The starting design is a nanobody that sits against a helix near the N-terminus of its target, the small subunit of a phage terminase. Its CDR2 and nearby framework lie along that helix, while a greasy CDR3 reaches toward the helices beyond. The structures here are all computed, so every effect on binding is a prediction rather than a measurement.

The target sequence: MGRPMTNPKTRLKHAREELSAVFKGLDEKRRKTVDKLLDNAAFMAVQLEDLRAVIQENGVTSEYQNGENQFGTKKSPEVEVYLAMIKNYTAIINSLCAMLPTDNPAASKLLEFVTTGGRRKC

The starting nanobody: QLQLVESGGGLVQAGGSMRLSCAASGSIADYTMGWHRQAPGKQRELVAAIVDDNPTYDDSVKGRFTISRDNTKNTVYLQMNSLKVEDTAVYYCARSALFFFLGLPYWGQGTQVTVSS

Here is the predicted structure of the unmutated complex.
């Protein structure tokens, strides 16, 4: 069931709404910057979901040919993009969390989720 | 093991209304709940989701469908009005395991909605 296809426009709207709920209360002077960061984070969230589904289906390696008689295995292009995008996503989430008051439980949960892969600490 | 059980589906005439329910065996209070649908031969699509009290709808159902939740009963609802033949599908309830994009959602078994002309 974690297979490929859902309507990405609606998923993007949902992701954006969820991130807005987590980061509510950021001050007005930063709203333009926060909106751009949240938009980028929502886009990345949808892409990460789709990349994860492809990786689960196809595995983490692919074959390649380097020269006429040289063959090998490397990380799939999807894994390479996934690894780079999760780093960028984490950086955006950290930046957003740094703009919040220190006692924001929802933002702390999101940051912990991103840094621990979704497992609860306590 | 969370279980989600959908109910309320059936046959309805175009223009009619129907209310779906999804009863969860555990808490839904801190989770995103959603409804998806899959018509024969088509891709499954997100119809509606609710974050806290803030719903998101697919454009094809906006203004006609309303998602709501009752956290004390661990139940989520989908009120469907002005039904069209193209709304015919199996409707699945889902709970996001943590947050929407990285979670492995828990799925219900689905309930059939058939809209006749």
């Amino acid at each position: 069931m974690g297979r490929p296809m859902t309507n990405p426009k609606t998923r993007l709207k949902h992701a954006r709404e969820e991130l807005s709920a987590v980061f509510k209360g950021l001050d007005e002077k930063r709203r333009k910057t926060v909106d751009k960061l949240l938009d980028n984070a929502a886009f990345m969230a949808v892409q990460l979901e789709d990349l994860r589904a492809v990786i689960q289906e196809n595995g983490v390696t692919s074959e390649y040919q380097n020269g006429e008689n040289q063959f090998g295995t490397k990380k799939s292009p999807e894994v390479e993009v996934y690894l780079a995008m999760i780093k960028n996503y984490t950086a955006i989430i950290n930046s957003l969390c740094a703009m919040l008051p220190t006692d924001n439980p929802a933002a702390s949960k999101l940051l912990e989720f991103v840094t621990t892969g979704g497992r609860r600490k306590c | 093991q969370l279980q989600l059980v959908e109910s309320g589906g059936g046959l309805v005439q175009a223009g009619g209304s129907m209310r779906l329910s999804c009863a969860a065996s555990g808490s839904i209070a801190d989770y995103t709940m959603g409804w998806h649908r899959q018509a024969p031969g088509k891709q499954r699509e997100l119809v509606a989701a609710i974050v806290d009290d803030n719903p998101t709808y697919d454009d094809s159902v906006k203004g006609r469908f309303t998602i709501s939740r009752d956290n004390t009963k661990n139940t989520v609802y989908l009120q469907m009005n002005s039904l069209k033949v193209e709304d015919t599908a199996v409707y699945y309830c889902a709970r996001s395991a943590l947050f929407f994009f990285l979670g492995l959602p828990y799925w219900g078994q689905g309930t059939q909605v058939t809209v006749s002309s």

Residues are numbered sequentially along each chain, not by an antibody scheme. The binder's Asp58 hydrogen-bonds to the target's Asn7 and Thr10, and its Asp59 forms salt bridges with target Lys9 and Lys13. In CDR3, Leu98, Phe99 and Leu102 gather around target Phe113. This design is the first template, the running best on which substitutions are made.

What happens with Ala49 to Leu in CDR2 and Leu98 to Phe in CDR3? The design is a poorer predicted binder. In the template, Ala49 rests against target His14 and Leu98 against target Phe113. Either larger side chain might crowd its neighbor, but the variant cannot be placed reliably enough to tell.

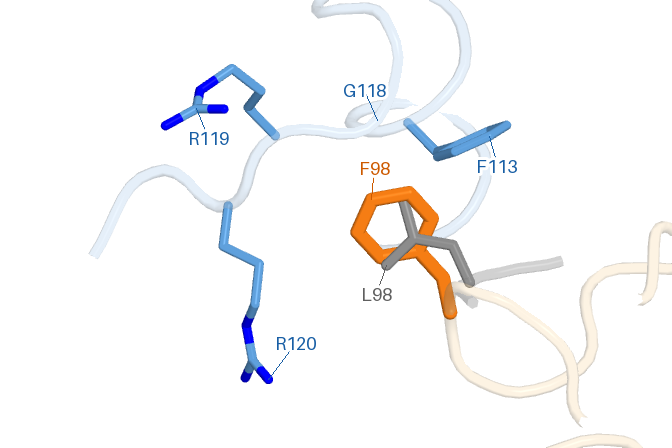
Leu98 to Phe, overlaid on the earlier pose, with the old side chain gray, the new one orange, and target Phe113, Gly118, Arg119 and Arg120 blue. These views use one predicted model apiece and draw its polar contacts as dashes; some don't hold up in repeat predictions, and the text doesn't count them.

What does Thr32 to Ser do in CDR1? Predicted binding is greatly improved, and this design becomes the template. Threonine leans on target His14 and hydrogen-bonds to Glu18, whereas serine hydrogen-bonds to both. Shedding a methyl group probably lets the hydroxyl settle between them. Contacts shift elsewhere too: binder Gln43 gains a hydrogen bond to the backbone of target Pro4, while binder Asp59 loses its salt bridge to Lys13.

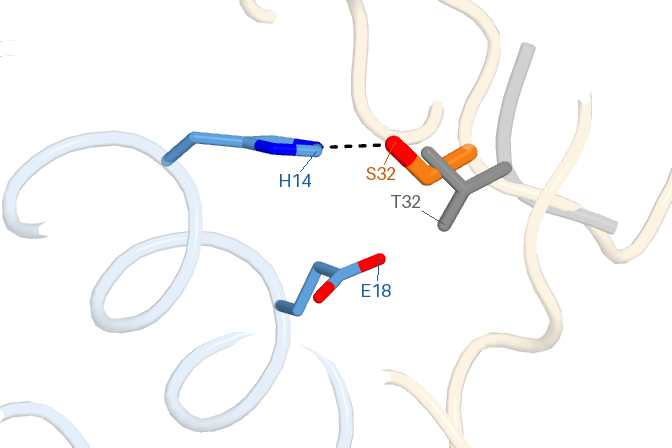
Thr32 to Ser beside target His14 and Glu18.

How about Asp52 to Thr in CDR2? Predicted binding is essentially unchanged, so the template stays. Its aspartate forms a salt bridge with target Lys24, while threonine makes no lasting contact. That charge pair seems to be worth little, as is common near water.

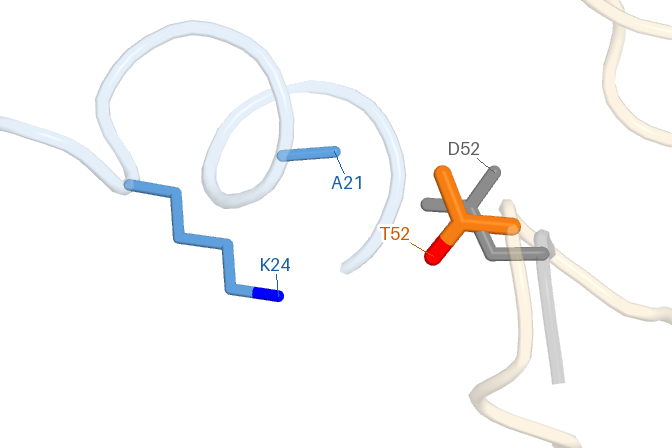
Asp52 to Thr with target Ala21 and Lys24.

And Asp52 to Gln together with Thr56 to Tyr, also in CDR2? This is a far poorer predicted binder, with no dependable pose. Since the charge at 52 appears dispensable, suspicion falls on the large ring replacing Thr56 against target Lys13, though the pair does not isolate it.

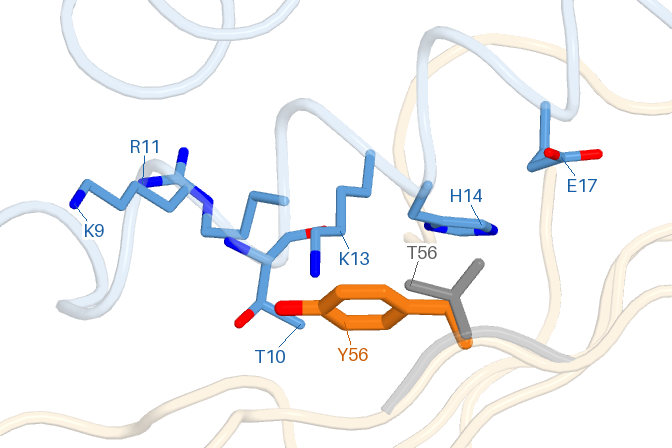
Thr56 to Tyr, overlaid on the earlier pose, near target Thr10, Lys13, His14 and Glu17.

What comes of Asp58 to His in CDR2? Predicted binding is sharply reduced. Aspartate hydrogen-bonds to target Asn7 and Thr10 at the start of the helix, and with histidine the nanobody finds no convincing position. A short, negatively charged hydrogen-bond acceptor probably suits this spot better than a ring.

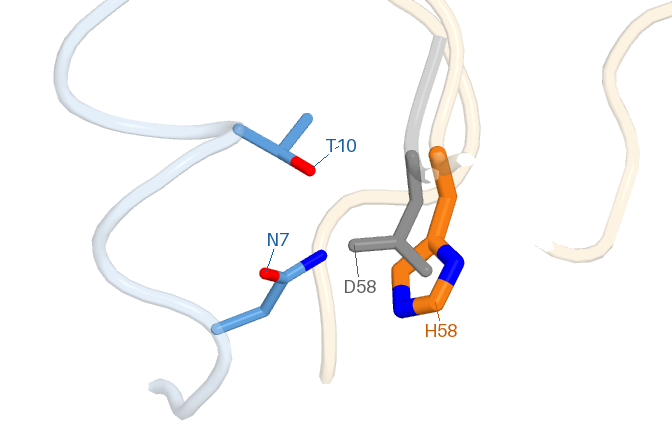
Asp58 to His with target Asn7 and Thr10.

Does Phe101 to His in CDR3 make a difference? Predicted binding stays about the same, and the substitution is not kept. Phenylalanine lies against target Tyr89. Histidine instead hydrogen-bonds to target Glu18 and, through its backbone, to Arg52, apparently an even trade of nonpolar packing for polar contacts.

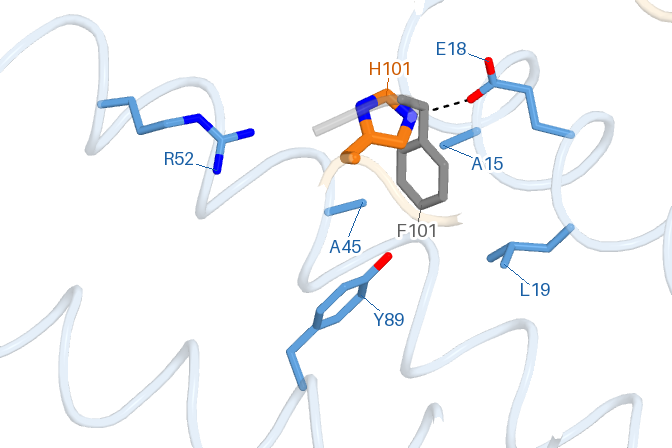
Phe101 to His among target Glu18, Arg52, Tyr89 and their neighbors.

What if CDR3 takes Ala97 to Lys and Phe99 to Ala? The result is a much poorer predicted binder whose placement is uncertain. In the template, Ala97 only grazes target Glu18, while Phe99 covers target Val22 and Leu110. Losing that hydrophobic cover could be costly, as could finding room for a long lysine.

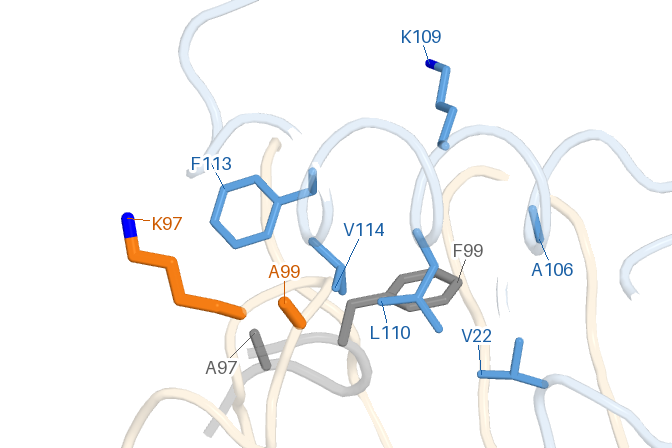
Phe99 to Ala and Ala97 to Lys near target Val22, Lys109, Leu110 and Phe113.

How do Ser32 to Asp, Phe99 to Ala and Phe100 to Pro fare together? Predicted binding is greatly reduced, and no clear pose emerges. Aspartate would put a negative charge beside target Glu18, where serine makes a hydrogen bond. The Phe99 ring is gone again, and proline constrains the loop where Phe100 brushes target Phe113. Any of these may contribute.

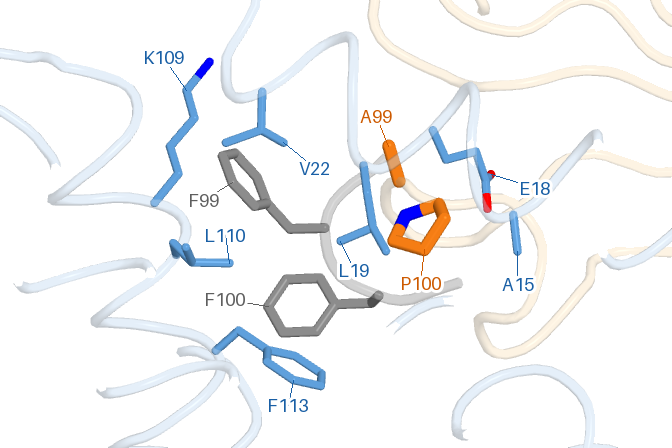
Phe100 to Pro and Phe99 to Ala, overlaid on the earlier pose, near target Glu18, Val22, Leu110 and Phe113.

What about Leu98 to His? Predicted binding is about level with the template, which is retained. Leucine makes only glancing contact with target Glu18, and histidine settles against target Lys109 instead. In this version of CDR3, position 98 seems to carry little of the load.

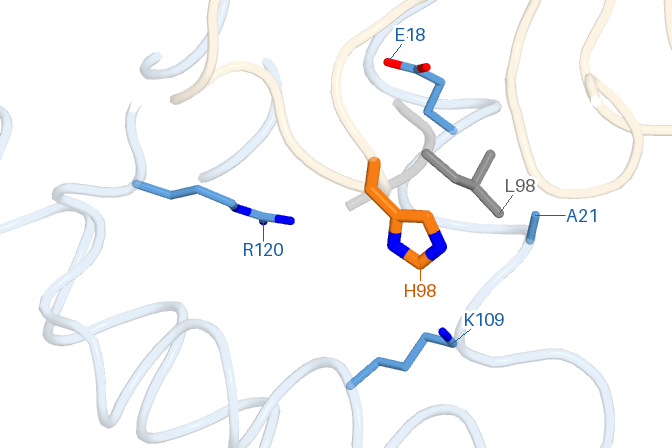
Leu98 to His with target Glu18, Ala21, Lys109 and Arg120.

Where do Thr56 to Gln, Asp58 to Phe and Phe99 to Gln lead? They give a far poorer predicted binder that cannot be positioned with confidence. Phenylalanine cannot reproduce the aspartate's hydrogen bonds to target Asn7 and Thr10, and glutamine at 99 is a polar stand-in for the ring on target Val22 and Leu110. Both are plausible causes, as is the longer side chain at 56 beside target Lys13.

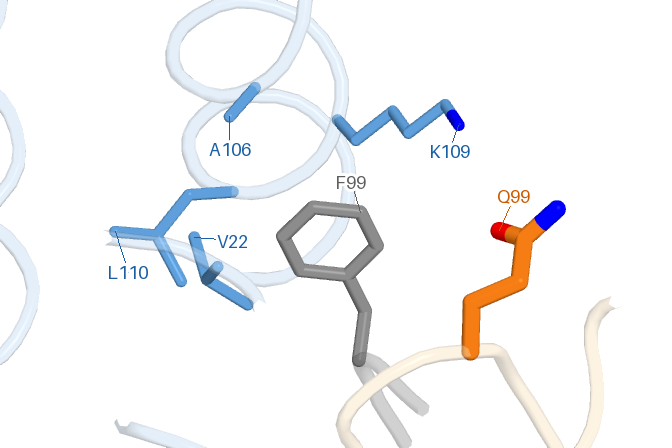
Phe99 to Gln, overlaid on the earlier pose, near target Val22, Ala106, Lys109 and Leu110.

What follows from Thr56 to Val in CDR2 plus Ser96 to Arg in CDR3? The design is a better predicted binder, and both substitutions enter the template. Threonine touches target Lys13, while the similarly sized but nonpolar valine also meets His14 and Glu17. Serine hydrogen-bonds to target Glu18, while arginine forms salt bridges with Glu18 and Glu49 and a hydrogen bond to His14. A long, positive side chain plausibly suits these acidic residues on separate helices, but the credit cannot be divided. Binder Asp59 also regains its salt bridge to Lys13.

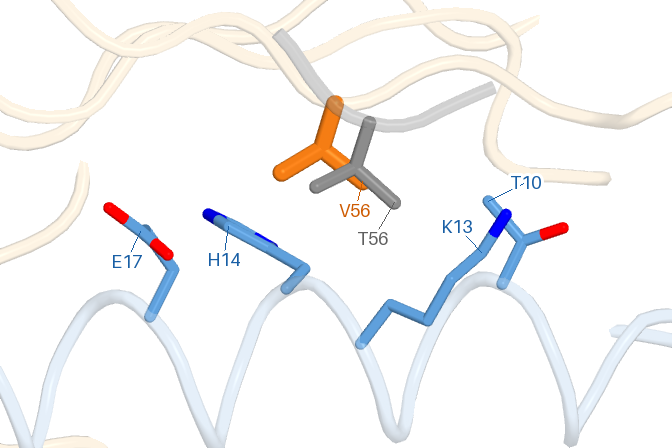
Thr56 to Val with target Thr10, Lys13, His14 and Glu17.

What is the effect of Tyr57 to Thr in CDR2? Predicted binding is roughly unchanged, and the template keeps its tyrosine. That residue hydrogen-bonds to target Lys13 through its backbone, whereas threonine only skims target Thr10. Neither the ring nor that bond appears essential.

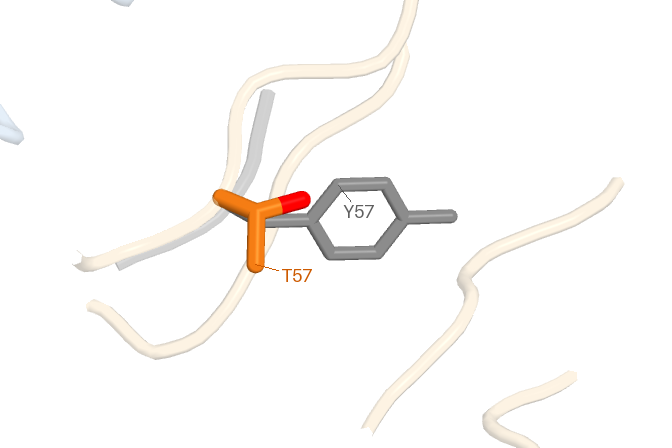
Tyr57 to Thr, with no target residue near enough to be drawn.

How does the nanobody respond to Asp52 to Lys, Phe101 to Pro and Leu102 to Gly? Predicted binding is improved, and all three are carried forward. Aspartate has only faint contact with target Ala21 and Lys24, and lysine has none that lasts. In CDR3, the old Phe101 rests on target Leu48 and Tyr89, and Leu102 on Phe113. Now proline nestles against target Glu18, Leu19 and Leu110, with a backbone hydrogen bond to Tyr89, while the glycine backbone bonds to Arg52 and to the backbone of Glu49. A rigid residue next to a flexible one may let the loop turn closer to the target, though none of the three is tested alone.

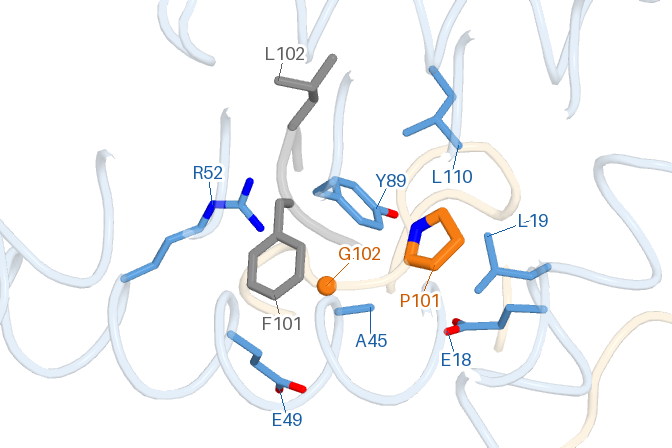
Phe101 to Pro and Leu102 to Gly, with the old binder overlaid on the new pose, among target Glu18, Leu19, Glu49, Arg52, Tyr89 and Leu110.

What about Arg96 to Ser with Pro101 to Leu? Predicted binding is reduced. Serine offers a hydrogen bond to target Glu18 in place of the salt bridges to Glu18 and Glu49. Leucine makes no sustained contact, giving up proline's hold on target Glu18, Leu19, Tyr89 and Leu110. Either loss could account for the decline.

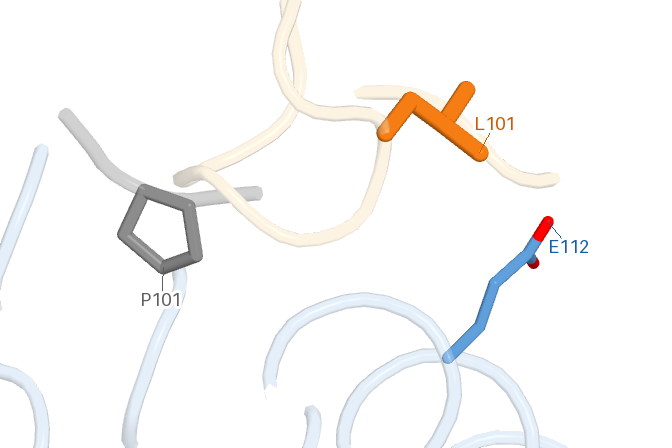
Pro101 to Leu, with the old binder overlaid on the new pose, near target Glu112.

What does Val51 to Leu do in CDR2? It makes a much poorer predicted binder, without a trustworthy pose. Valine sits against target Glu17 and Glu18. The space there is probably snug, so that even one more carbon disturbs how CDR2 lies on the helix.

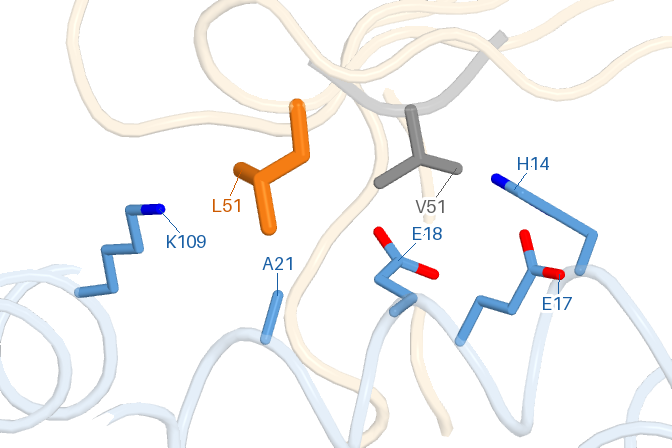
Val51 to Leu with target His14, Glu17, Glu18 and Ala21.

And Leu104 to Trp in CDR3? This design is a poorer predicted binder. Leucine lies along target Arg52, Ala53 and Gln56, whereas tryptophan meets His14 instead. Despite some new contacts elsewhere, binder Arg96 loses its salt bridge to target Glu49 and binder Phe99 leaves Lys109. The bulky ring seems to pull the loop out of its earlier fit.

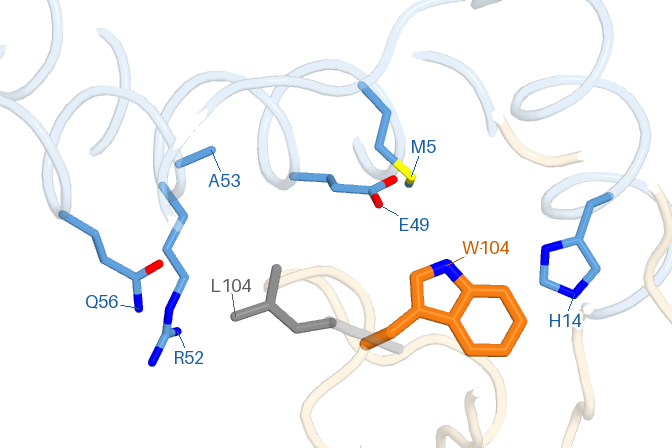
Leu104 to Trp with target His14, Glu49, Arg52, Ala53 and Gln56.

What happens when Val51 to Ile joins Arg96 to Tyr? Predicted binding is greatly reduced, and the nanobody's placement becomes doubtful. Isoleucine adds bulk against target Glu17 and Glu18, and neutral tyrosine cannot form arginine's salt bridges with Glu18 and Glu49. One or both may be responsible.

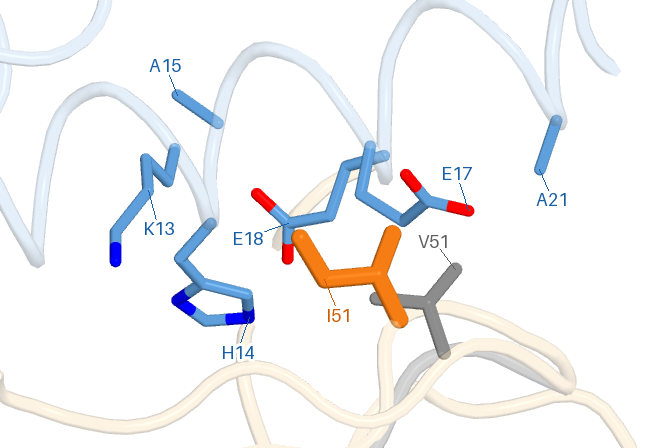
Val51 to Ile, overlaid on the earlier pose, near target His14, Glu17, Glu18 and Ala21.

How do Asp58 to Gly, Arg96 to Ser and Phe100 to Trp work out? The combination is a far poorer predicted binder with no settled pose. It removes the side chain that bonds to target Asn7 and Thr10, drops the charge facing Glu18 and Glu49, and enlarges the ring against Arg52 and Phe113. The lost polar contacts are likely culprits, though tryptophan's part is unknown.

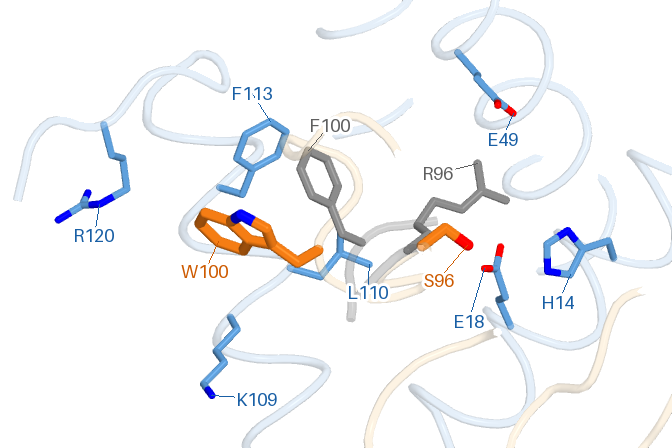
Phe100 to Trp and Arg96 to Ser, overlaid on the earlier pose, near target His14, Glu18, Glu49 and Phe113.

What comes of Val51 to Ile, Val56 to Leu and Leu104 to Arg? Predicted binding is sharply reduced. Isoleucine keeps target Glu17 and Glu18 and adds His14, while leucine at 56 keeps Lys13, His14 and Glu17, so these contacts alone do not explain the drop. Nearby, however, binder Asn54 loses target Glu17 and binder Asp59 loses its salt bridge to Lys13, suggesting that the extra bulk nudges CDR2 aside. Arginine at 104 only brushes target Arg52 and Gln56, perhaps repelled by the like charge.

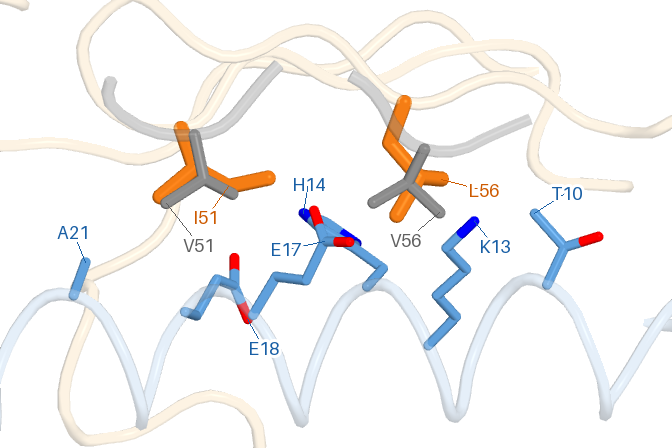
Val56 to Leu and Val51 to Ile along target Lys13, His14, Glu17 and Glu18.

The best design overall carries Thr32 to Ser, Asp52 to Lys, Thr56 to Val, Ser96 to Arg, Phe101 to Pro and Leu102 to Gly. It is a far better predicted binder than the start, and its interface is modeled with moderate confidence.

Its sequence: QLQLVESGGGLVQAGGSMRLSCAASGSIADYSMGWHRQAPGKQRELVAAIVKDNPVYDDSVKGRFTISRDNTKNTVYLQMNSLKVEDTAVYYCARRALFFPGGLPYWGQGTQVTVSS

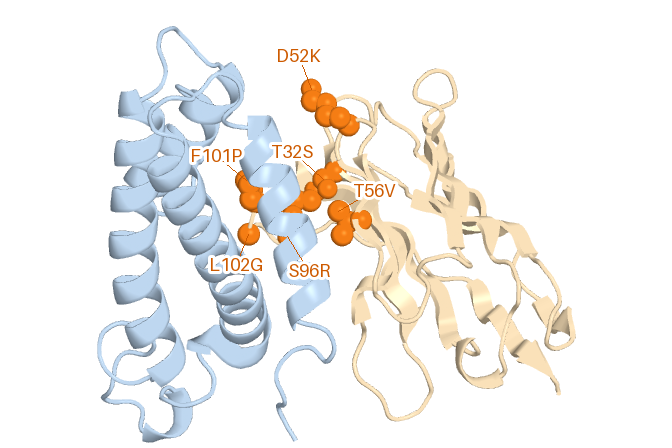
The whole final complex, with the target pale blue, the binder pale orange, and the side chains that differ from the start as orange spheres.

What does this target want from a binder? Along the helix bearing target Lys13, His14, Glu17 and Glu18, the predictions favor compact side chains. Serine at binder position 32 has the clearest support, as the only gain from a lone substitution. Valines at 51 and 56 fit against the helix, and aspartate at 58 holds target Asn7 and Thr10 at its start.

In CDR3, the predictions favor arginine at 96 to span target Glu18 and Glu49, phenylalanines at 99 and 100 against the helix bearing Lys109 and Phe113, a proline and glycine at 101 and 102, and leucine at 104. Most of that evidence comes from combined substitutions, so it is less certain for any one position. Binder positions 52, 57 and 98 each tolerate at least one alternative. The predictions argue against adding bulk at 51, 56 or 104, replacing Asp58, or giving up the charge at 96 or the ring at 99.